The target is the HTH marR-type domain of YhjP, an uncharacterized protein from Bacillus subtilis.

Target sequence: MKLIEHYVALVKTGCAEYGQMNEMTLTEIADCLFCTERNAKLILHKLENSNWIIRESGAGRGRKSKIAFLRRPEELLLQTAKEYTMSGKLKKAKELLQQYQSAFPGLQNEYNMWLSEVFG

Starting antibody Fv, numbered sequentially along each chain: VH: EVQLVQSGAEVKKPGESLKISCKGSGYTFTNAPIAWVRQMPGKGLEWMGMIQPVVSFTRYSPSFQGQVTISADKSITTAYLQWSSLKASDTAMYYCARIDPEGPGAFDYWGQGTLVTVSS VL: DIVMTQTPLSSPVTLGQPASISCRSSQSLLASDGYNRLSWLQQRPGQPPRLLIYKATNRFSGVPDRFSGSGAGTDFTLKISRVEAEDVGVYYCMQRMNNRATFGGGTKVEIK

Co-folded model of the target and the binder:
């Protein structure tokens, strides 16, 4: 559930950019996520398992990893909101869209268009 | 509907170069890797490698590393498999397959295959 | 690389009777998310492969319920409860770990 928030934090806050190989240390990733290096490792494994990132780890502490972020964050957010809606979790869908409204101003409109298409 | 459409059959001589294609449609091309699979006449399936088109990240089977080049052109939603110098032992059927972007990475959709015949 | 071993190599079956195909991996296919990275593919004569089973046990869309997958870790089984003429072909298990894949050697199912 919170995995999408971690992804958006890495890509949107300026730590990394979608569509390129980013070079980051584990410390930089942990700082961006406001967590320990151990938790950052766990989050990276979850991101890999979801196919949202591909990475080649650097050797040792302080070494840079090469990480590509494979999905546009607005696409993943929209997809998550749609999944909530189809599961009957409309409040969660609305909360997610509101949370990211200022960062992704077109997201609500895309969701409303989709909602009209499906339920209209 | 998700479709992978491959280029047509090829008849070549040893030493010639070749580039075959796999065009994806019905999904966001950059969201899913494309795998290449060889099937020699009368034999089983062999994974050759894959590409994630977002950043052209490739990974090759050890048996095929240095033997072929996998590439993609995002603008025309097409992946490629390329030989610089064909050998008779390259005679085979070649398939492309999509790696499911939403799950554990199953090969969920397959191209129709491209038969490559290399003979002197 | 993870070695995938299939048995039997050939499975002649009477129409309407069950078939069972075994696949063993050299390493566990159970990932940290709790899912086995094991798929079963069918290749009918003259056709490309198609996905039957993913996550060891889940049928892909459009796959008849006579196909079932079981197993975990290193030992997996595909069963066809009642073989039909259209089930003739070669069946492959496949692992997909760490952005790599390997296939089993294949099992030919044929009507006797």
């Amino acid at each position: 559930m919170k995995l999408i928030e971690h992804y958006v934090a890495l890509v949107k806050t300026g730590c990394a950019e979608y569509g390129q190989m980013n070079e980051m240390t584990l410390t930089e990733i942990a700082d961006c996520l406001f967590c320990t290096e151990r938790n950052a490792k766990l989050i990276l494994h979850k991101l890999e398992n979801s196919n949202w990132i591909i990475r080649e780890s650097g050797a040792g502490r302080g070494r840079k990893s090469k990480i590509a972020f494979l999905r546009r964050p607005e696409e993943l957010l929209l997809q998550t909101a749609k999944e909530y809606t189809m599961s009957g979790k409309l409040k969660k869908a609305k909360e997610l869209l509101q949370q990211y409204q200022s960062a992704f101003p077109g997201l609500q409109n895309e969701y409303n268009m989709w909602l009209s298409e499906v339920f209209g | 509907e998700v479709q992978l459409v491959q280029s047509g059959a090829e008849v070549k001589k040893p030493g010639e170069s070749l580039k075959i294609s796999c065009k994806g449609s019905g999904y966001t091309f950059t969201n899913a890797p494309i795998a290449w699979v060889r099937q020699m006449p009368g034999k089983g399936l062999e994974w050759m490698g894959m590409i994630q088109p977002v950043v052209s990240f490739t990974r090759y089977s050890p048996s095929f590393q240095g033997q072929v080049t996998i590439s993609a052109d995002k603008s025309i939603t097409t992946a490629y498999l390329q030989w610089s110098s064909l050998k008779a032992s390259d005679t085979a059927m070649y398939y492309c397959a999509r790696i499911d972007p939403e799950g554990p990475g199953a090969f969920d959709y397959w191209g129709q295959g491209t038969l490559v015949t290399v003979s002197s | 690389d993870i070695v995938m071993t299939q048995t039997p190599l050939s499975s002649p079956v009477t129409l309407g009777q069950p078939a069972s195909i075994s696949c063993r991996s050299s390493q566990s296919l159970l990932a940290s998310d709790g899912y086995n990275r094991l798929s079963w593919l069918q290749q009918r004569p003259g056709q490309p492969p198609r996905l039957l089973i993913y996550k060891a046990t889940n049928r892909f869309s459009g796959v008849p319920d006579r196909f079932s997958g079981s197993g975990a870790g290193t030992d997996f089984t595909l069963k066809i409860s009642r073989v039909e003429a259209e089930d003739v072909g070669v069946y492959y298990c496949m692992q997909r770990m760490n952005n790599r894949a390997t296939f089993g050697g294949g099992t030919k199912v044929e009507i006797k």

All structures and outcomes are computed rather than measured, with each effect judged by comparing the scores of predicted interfaces.

## Variant 1: heavy 55

Heavy V55->I, in CDR-H2, is predicted to be deleterious, and the starting design remains the parent sequence. The valine rests against target G19, Q20, M21 and A68, whereas the isoleucine variant cannot be placed reliably. The site may have little room for a larger side chain.

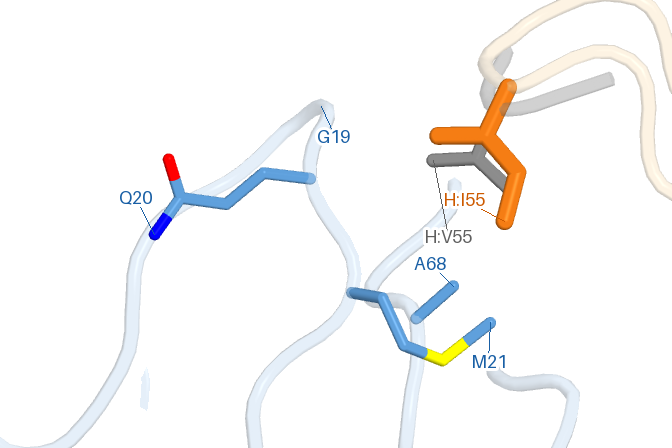
Heavy V55->I near target G19, Q20, M21 and A68, with the old side chain gray, the new one orange and target residues blue. Dashes in these pictures mark polar contacts in a single prediction; the text counts only contacts that most of the models share.

## Variant 2: heavy 31 and 52

With heavy N31->E + heavy Q52->Y, the antibody is predicted to bind far more tightly, and this variant becomes the parent sequence. In CDR-H1, heavy 31 exchanges a hydrogen bond to target R71 for a salt bridge with target R72, despite the like charge of nearby target E75. In CDR-H2, tyrosine meets target I54 and L70 as glutamine does, and its ring plausibly suits these nonpolar residues better.

The pose also shifts. Heavy R59 gains contact with target I54 and R55, and the heavy P101 backbone bonds to target R71, while heavy E102 loses its bonds to target R71 and Q79. Neither substitution can be credited alone.

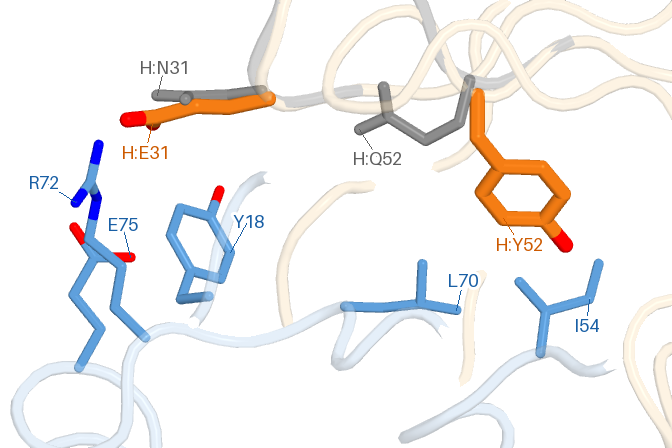
Heavy N31->E + heavy Q52->Y near target Y18, I54, L70, R72 and E75, with the old binder superimposed on the new pose.

## Variant 3: heavy 103 and light 99

Heavy G103->Y + light N99->G is predicted to destabilize the complex severely. Heavy G103, in CDR-H3, only grazes target R71 and Q79. Light N99, in CDR-L3, lies against target N51 and I54 and hydrogen-bonds to target N51 and the I53 backbone. The variant has no dependable pose, so the loss of the asparagine, the bulk of the tyrosine or both could be responsible.

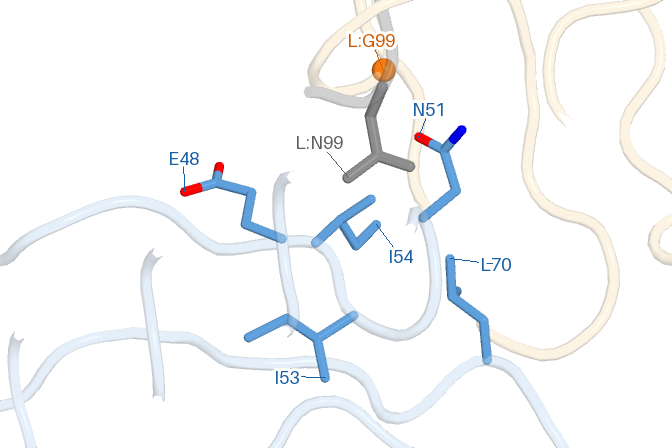
Light N99->G near target E48, N51, I53, I54 and L70.

## Variant 4: light 96

Light R96->Q, in CDR-L3, is predicted to be beneficial and joins the parent sequence. Both residues hydrogen-bond to target N51 through their backbone, but the arginine's side-chain bond to it disappears. Heavy E102 also approaches the like-charged target E75. These contacts do not explain the gain.

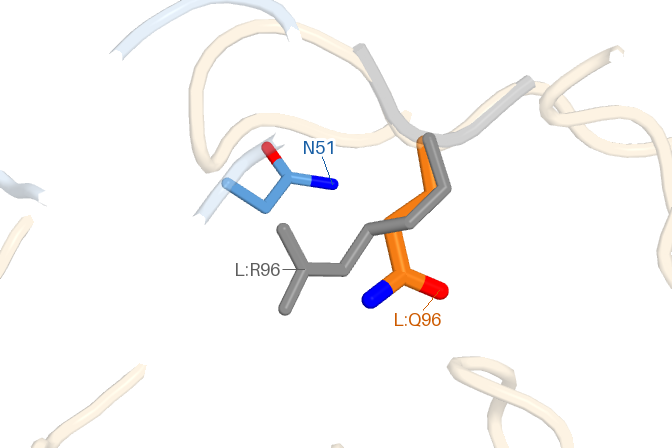
Light R96->Q beside target N51.

## Variant 5: heavy 54

Heavy V54->L is predicted to be neutral and is not retained. Either side chain at this CDR-H2 position lies against the target loop at Y18 and G19, which appears to tolerate the extra bulk. Elsewhere, a salt bridge forms between heavy R59 and target E48 while another, between light K55 and target E83, is lost, and these changes may cancel.

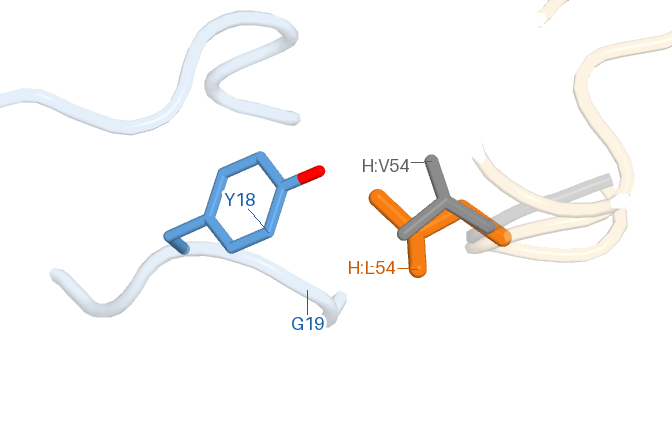
Heavy V54->L beside target Y18 and G19.

## Variant 6: lysine at light 98

The light N98->K variant is predicted to bind far more weakly than the parent sequence. In CDR-L3, the asparagine sits against target N49 and hydrogen-bonds to its backbone. Lysine keeps only the main-chain bond to target N51, and the bond between light Y35 and target E83 also disappears. A short amide probably fits a geometry that the long, charged lysine cannot.

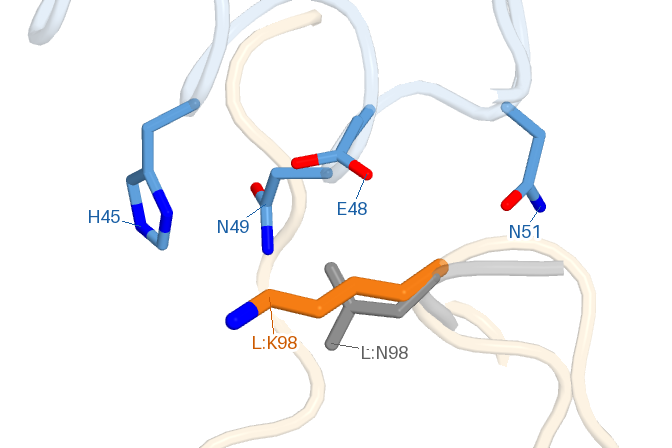
Light N98->K near target H45, E48, N49 and N51.

## Variant 7: isoleucine at light 98

Light N98->I is also far inferior by the score. Isoleucine touches target E48 and N49, but the hydrogen bonds to target N49 and N51 are gone, as is the salt bridge between heavy E31 and target R72. Nonpolar contact thus seems a poor replacement for the asparagine's hydrogen bonding.

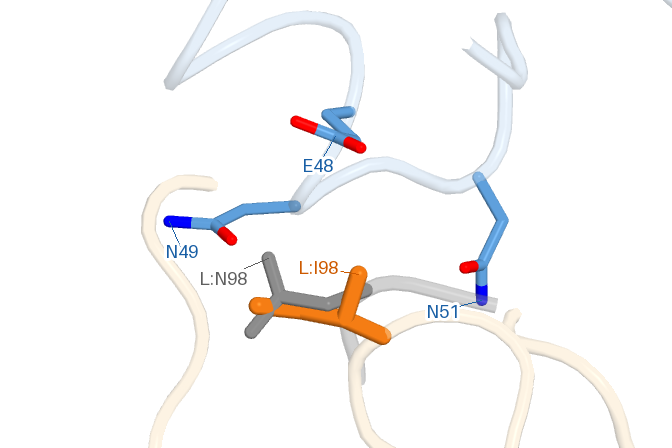
Light N98->I near target E48, N49 and N51.

## Variant 8: heavy 52 and light 99

Combining heavy Y52->S + light N99->G is predicted to be strongly deleterious. The substitutions remove the ring that meets target I54 and L70 and the amide that bonds to the target I53 backbone, and no reliable pose emerges. Light N99->G is shared with variant 3, which casts suspicion on it without isolating its effect.

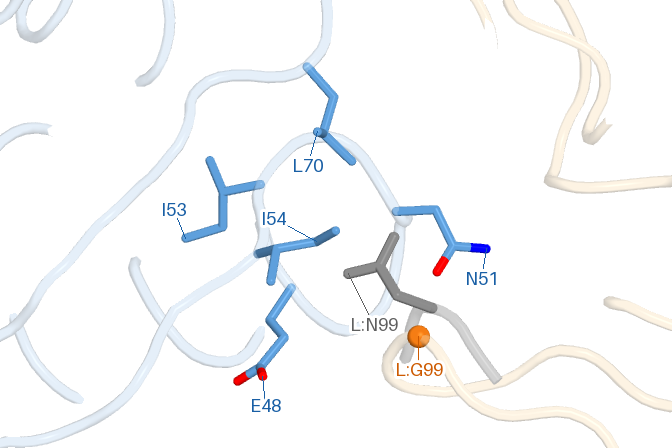
Light N99->G among target E48, N51, I53, I54 and L70.

## Variant 9: light 33

Light D33->N, in CDR-L1, is predicted to destabilize the complex greatly. Asparagine preserves the backbone hydrogen bond to target S50 and the contact with target S50 and W52, so the local contacts do not explain the penalty. Further away, light R37 loses its bond to the target S50 backbone and heavy V54 leaves target G19, although heavy R59 pairs with target E48. The aspartate's charge may help organize the loop.

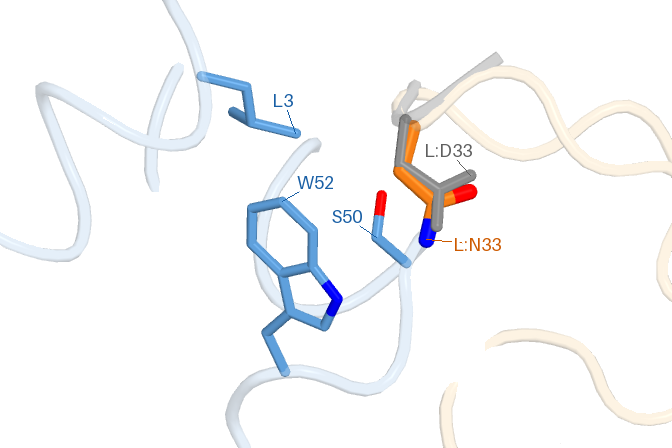
Light D33->N near target L3, S50 and W52.

## Variant 10: heavy 102 and light 98

By the score, heavy E102->Q + light N98->G is inferior to the parent sequence. In CDR-H3, glutamine removes the like charge beside target E75 and hydrogen-bonds to target R71 and E75. Glycine, however, gives up the interactions with target N49, and the salt bridge between light K55 and target E83 is lost. Variants 6 and 7 suggest that the glycine carries the cost, though the effects are not separated here.

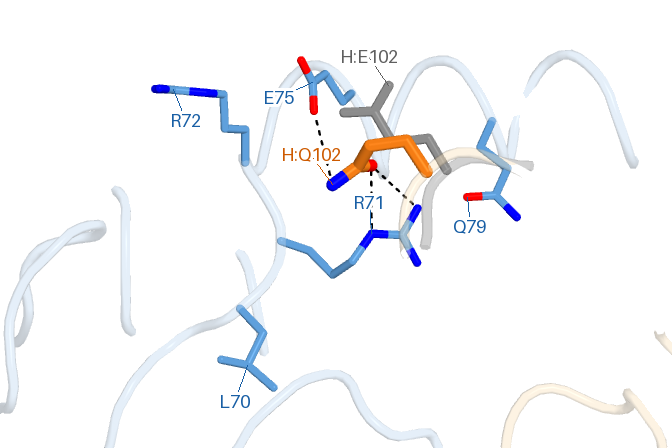
Heavy E102->Q near target L70, R71, R72, E75 and Q79.

## Variant 11: heavy 33

Heavy P33->L, in CDR-H1, is predicted to stabilize the complex and is carried forward. Proline makes no persistent contact with the target, and leucine only brushes target L70, so the benefit may come from a resettling of CDR-H2. Heavy Y52 moves from target I54 to A68, heavy F57 reaches target R55, and heavy R59 forms a salt bridge with target E48. Meanwhile, heavy V54 loses contact with target Y18, and heavy V55 with target G19.

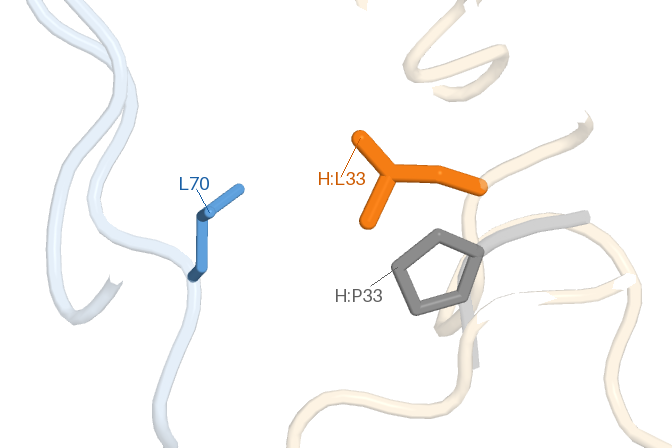
Heavy P33->L beside target L70.

## Variant 12: light 33 and 98

The variant light D33->Y + light N98->K is predicted to bind much more weakly than the new parent sequence. Tyrosine reaches target I4 and stays against target W52, but abandons target S50. Lysine touches target E48 and N49 yet again lacks the bond to the latter's backbone, and heavy R59 loses target E48 and I54. Since the lysine alone is strongly deleterious in the prediction for variant 6, the tyrosine's share is uncertain.

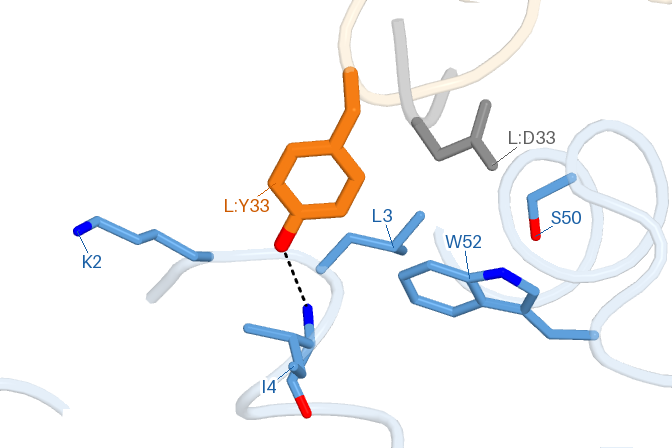
Light D33->Y near target K2, L3, I4, S50 and W52.

## Variant 13: heavy 52 and light 97

Heavy Y52->G + light M97->T is predicted to be deleterious. Without its ring, heavy 52 leaves target A68 and L70 and merely skims target I54. Heavy P53 takes over the vacated contacts, while heavy V55 loses target Q20 and M21. Light 97 has only marginal contact with target N49 and N51 in either form, so the missing tyrosine is the likelier, though unproven, cause.

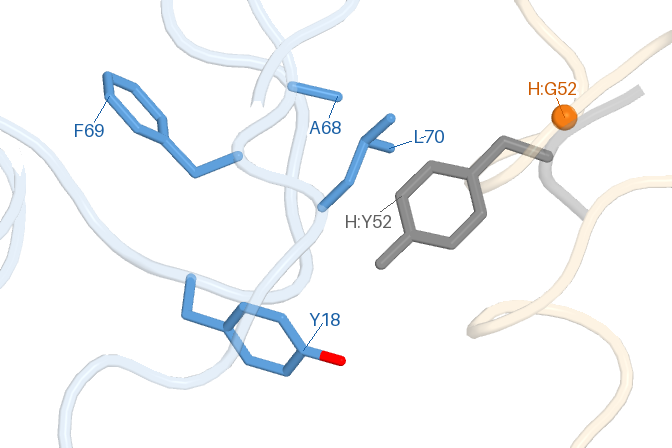
Heavy Y52->G near target Y18, A68, F69 and L70.

## Variant 14: light 32

Light S32->L, in CDR-L1, is slightly inferior by the score and is not kept. Leucine retains the contact with target K46 and the backbone bond to target N49. It lacks the serine's side-chain bond to target N49 and backbone bond to target S50, a loss that new packing against target N49 may partly offset.

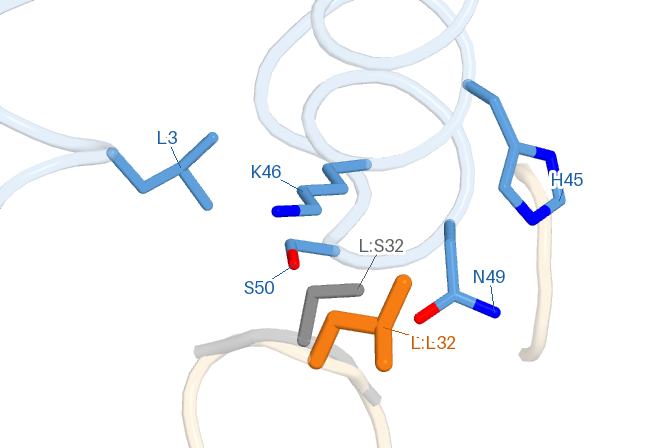
Light S32->L near target L3, H45, K46, N49 and S50.

## What the predictions favor

The best design is variant 11, which carries heavy N31->E + heavy P33->L + heavy Q52->Y + light R96->Q. Its interface is confidently modelled, and it is predicted to bind far more tightly than the starting antibody.

Final sequence: VH: EVQLVQSGAEVKKPGESLKISCKGSGYTFTEALIAWVRQMPGKGLEWMGMIYPVVSFTRYSPSFQGQVTISADKSITTAYLQWSSLKASDTAMYYCARIDPEGPGAFDYWGQGTLVTVSS VL: DIVMTQTPLSSPVTLGQPASISCRSSQSLLASDGYNRLSWLQQRPGQPPRLLIYKATNRFSGVPDRFSGSGAGTDFTLKISRVEAEDVGVYYCMQQMNNRATFGGGTKVEIK

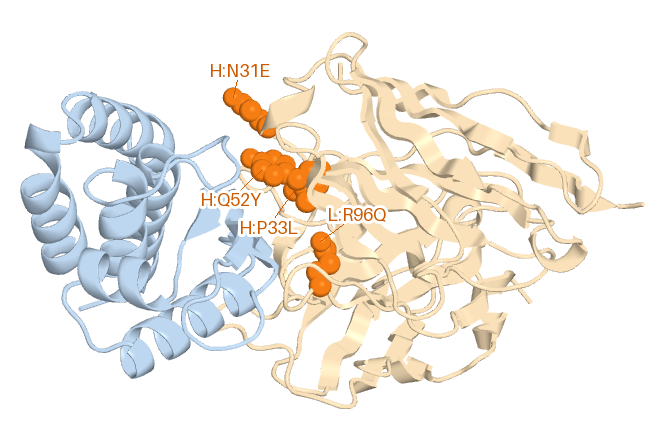
The final complex, with the target pale blue, the binder pale orange and the side chains that differ from the start as orange spheres.

Around target N49 to I53, the predictions favor short polar side chains and hydrogen bonds involving the backbone. Asparagine at light 98 and aspartate at light 33 have the clearest support. Light N99 appears important, though it is tested only in pairs, and serine is mildly preferred to leucine at light 32. At light 96, glutamine is favored over arginine.

Over target M21, I54, A68 and L70, the favored design presents aromatic and aliphatic side chains: heavy Y52, V55 and F57, with heavy L33 at the margin. Complementary charges flank this patch, pairing heavy E31 with target R72, heavy E102 with target R71, and heavy R59 with target E48, although no variant isolates these pairs.

The predictions argue against lysine or isoleucine at light 98, neutralizing light D33, and isoleucine at heavy 55. With less certainty, they also disfavor shrinking heavy Y52 or light N99.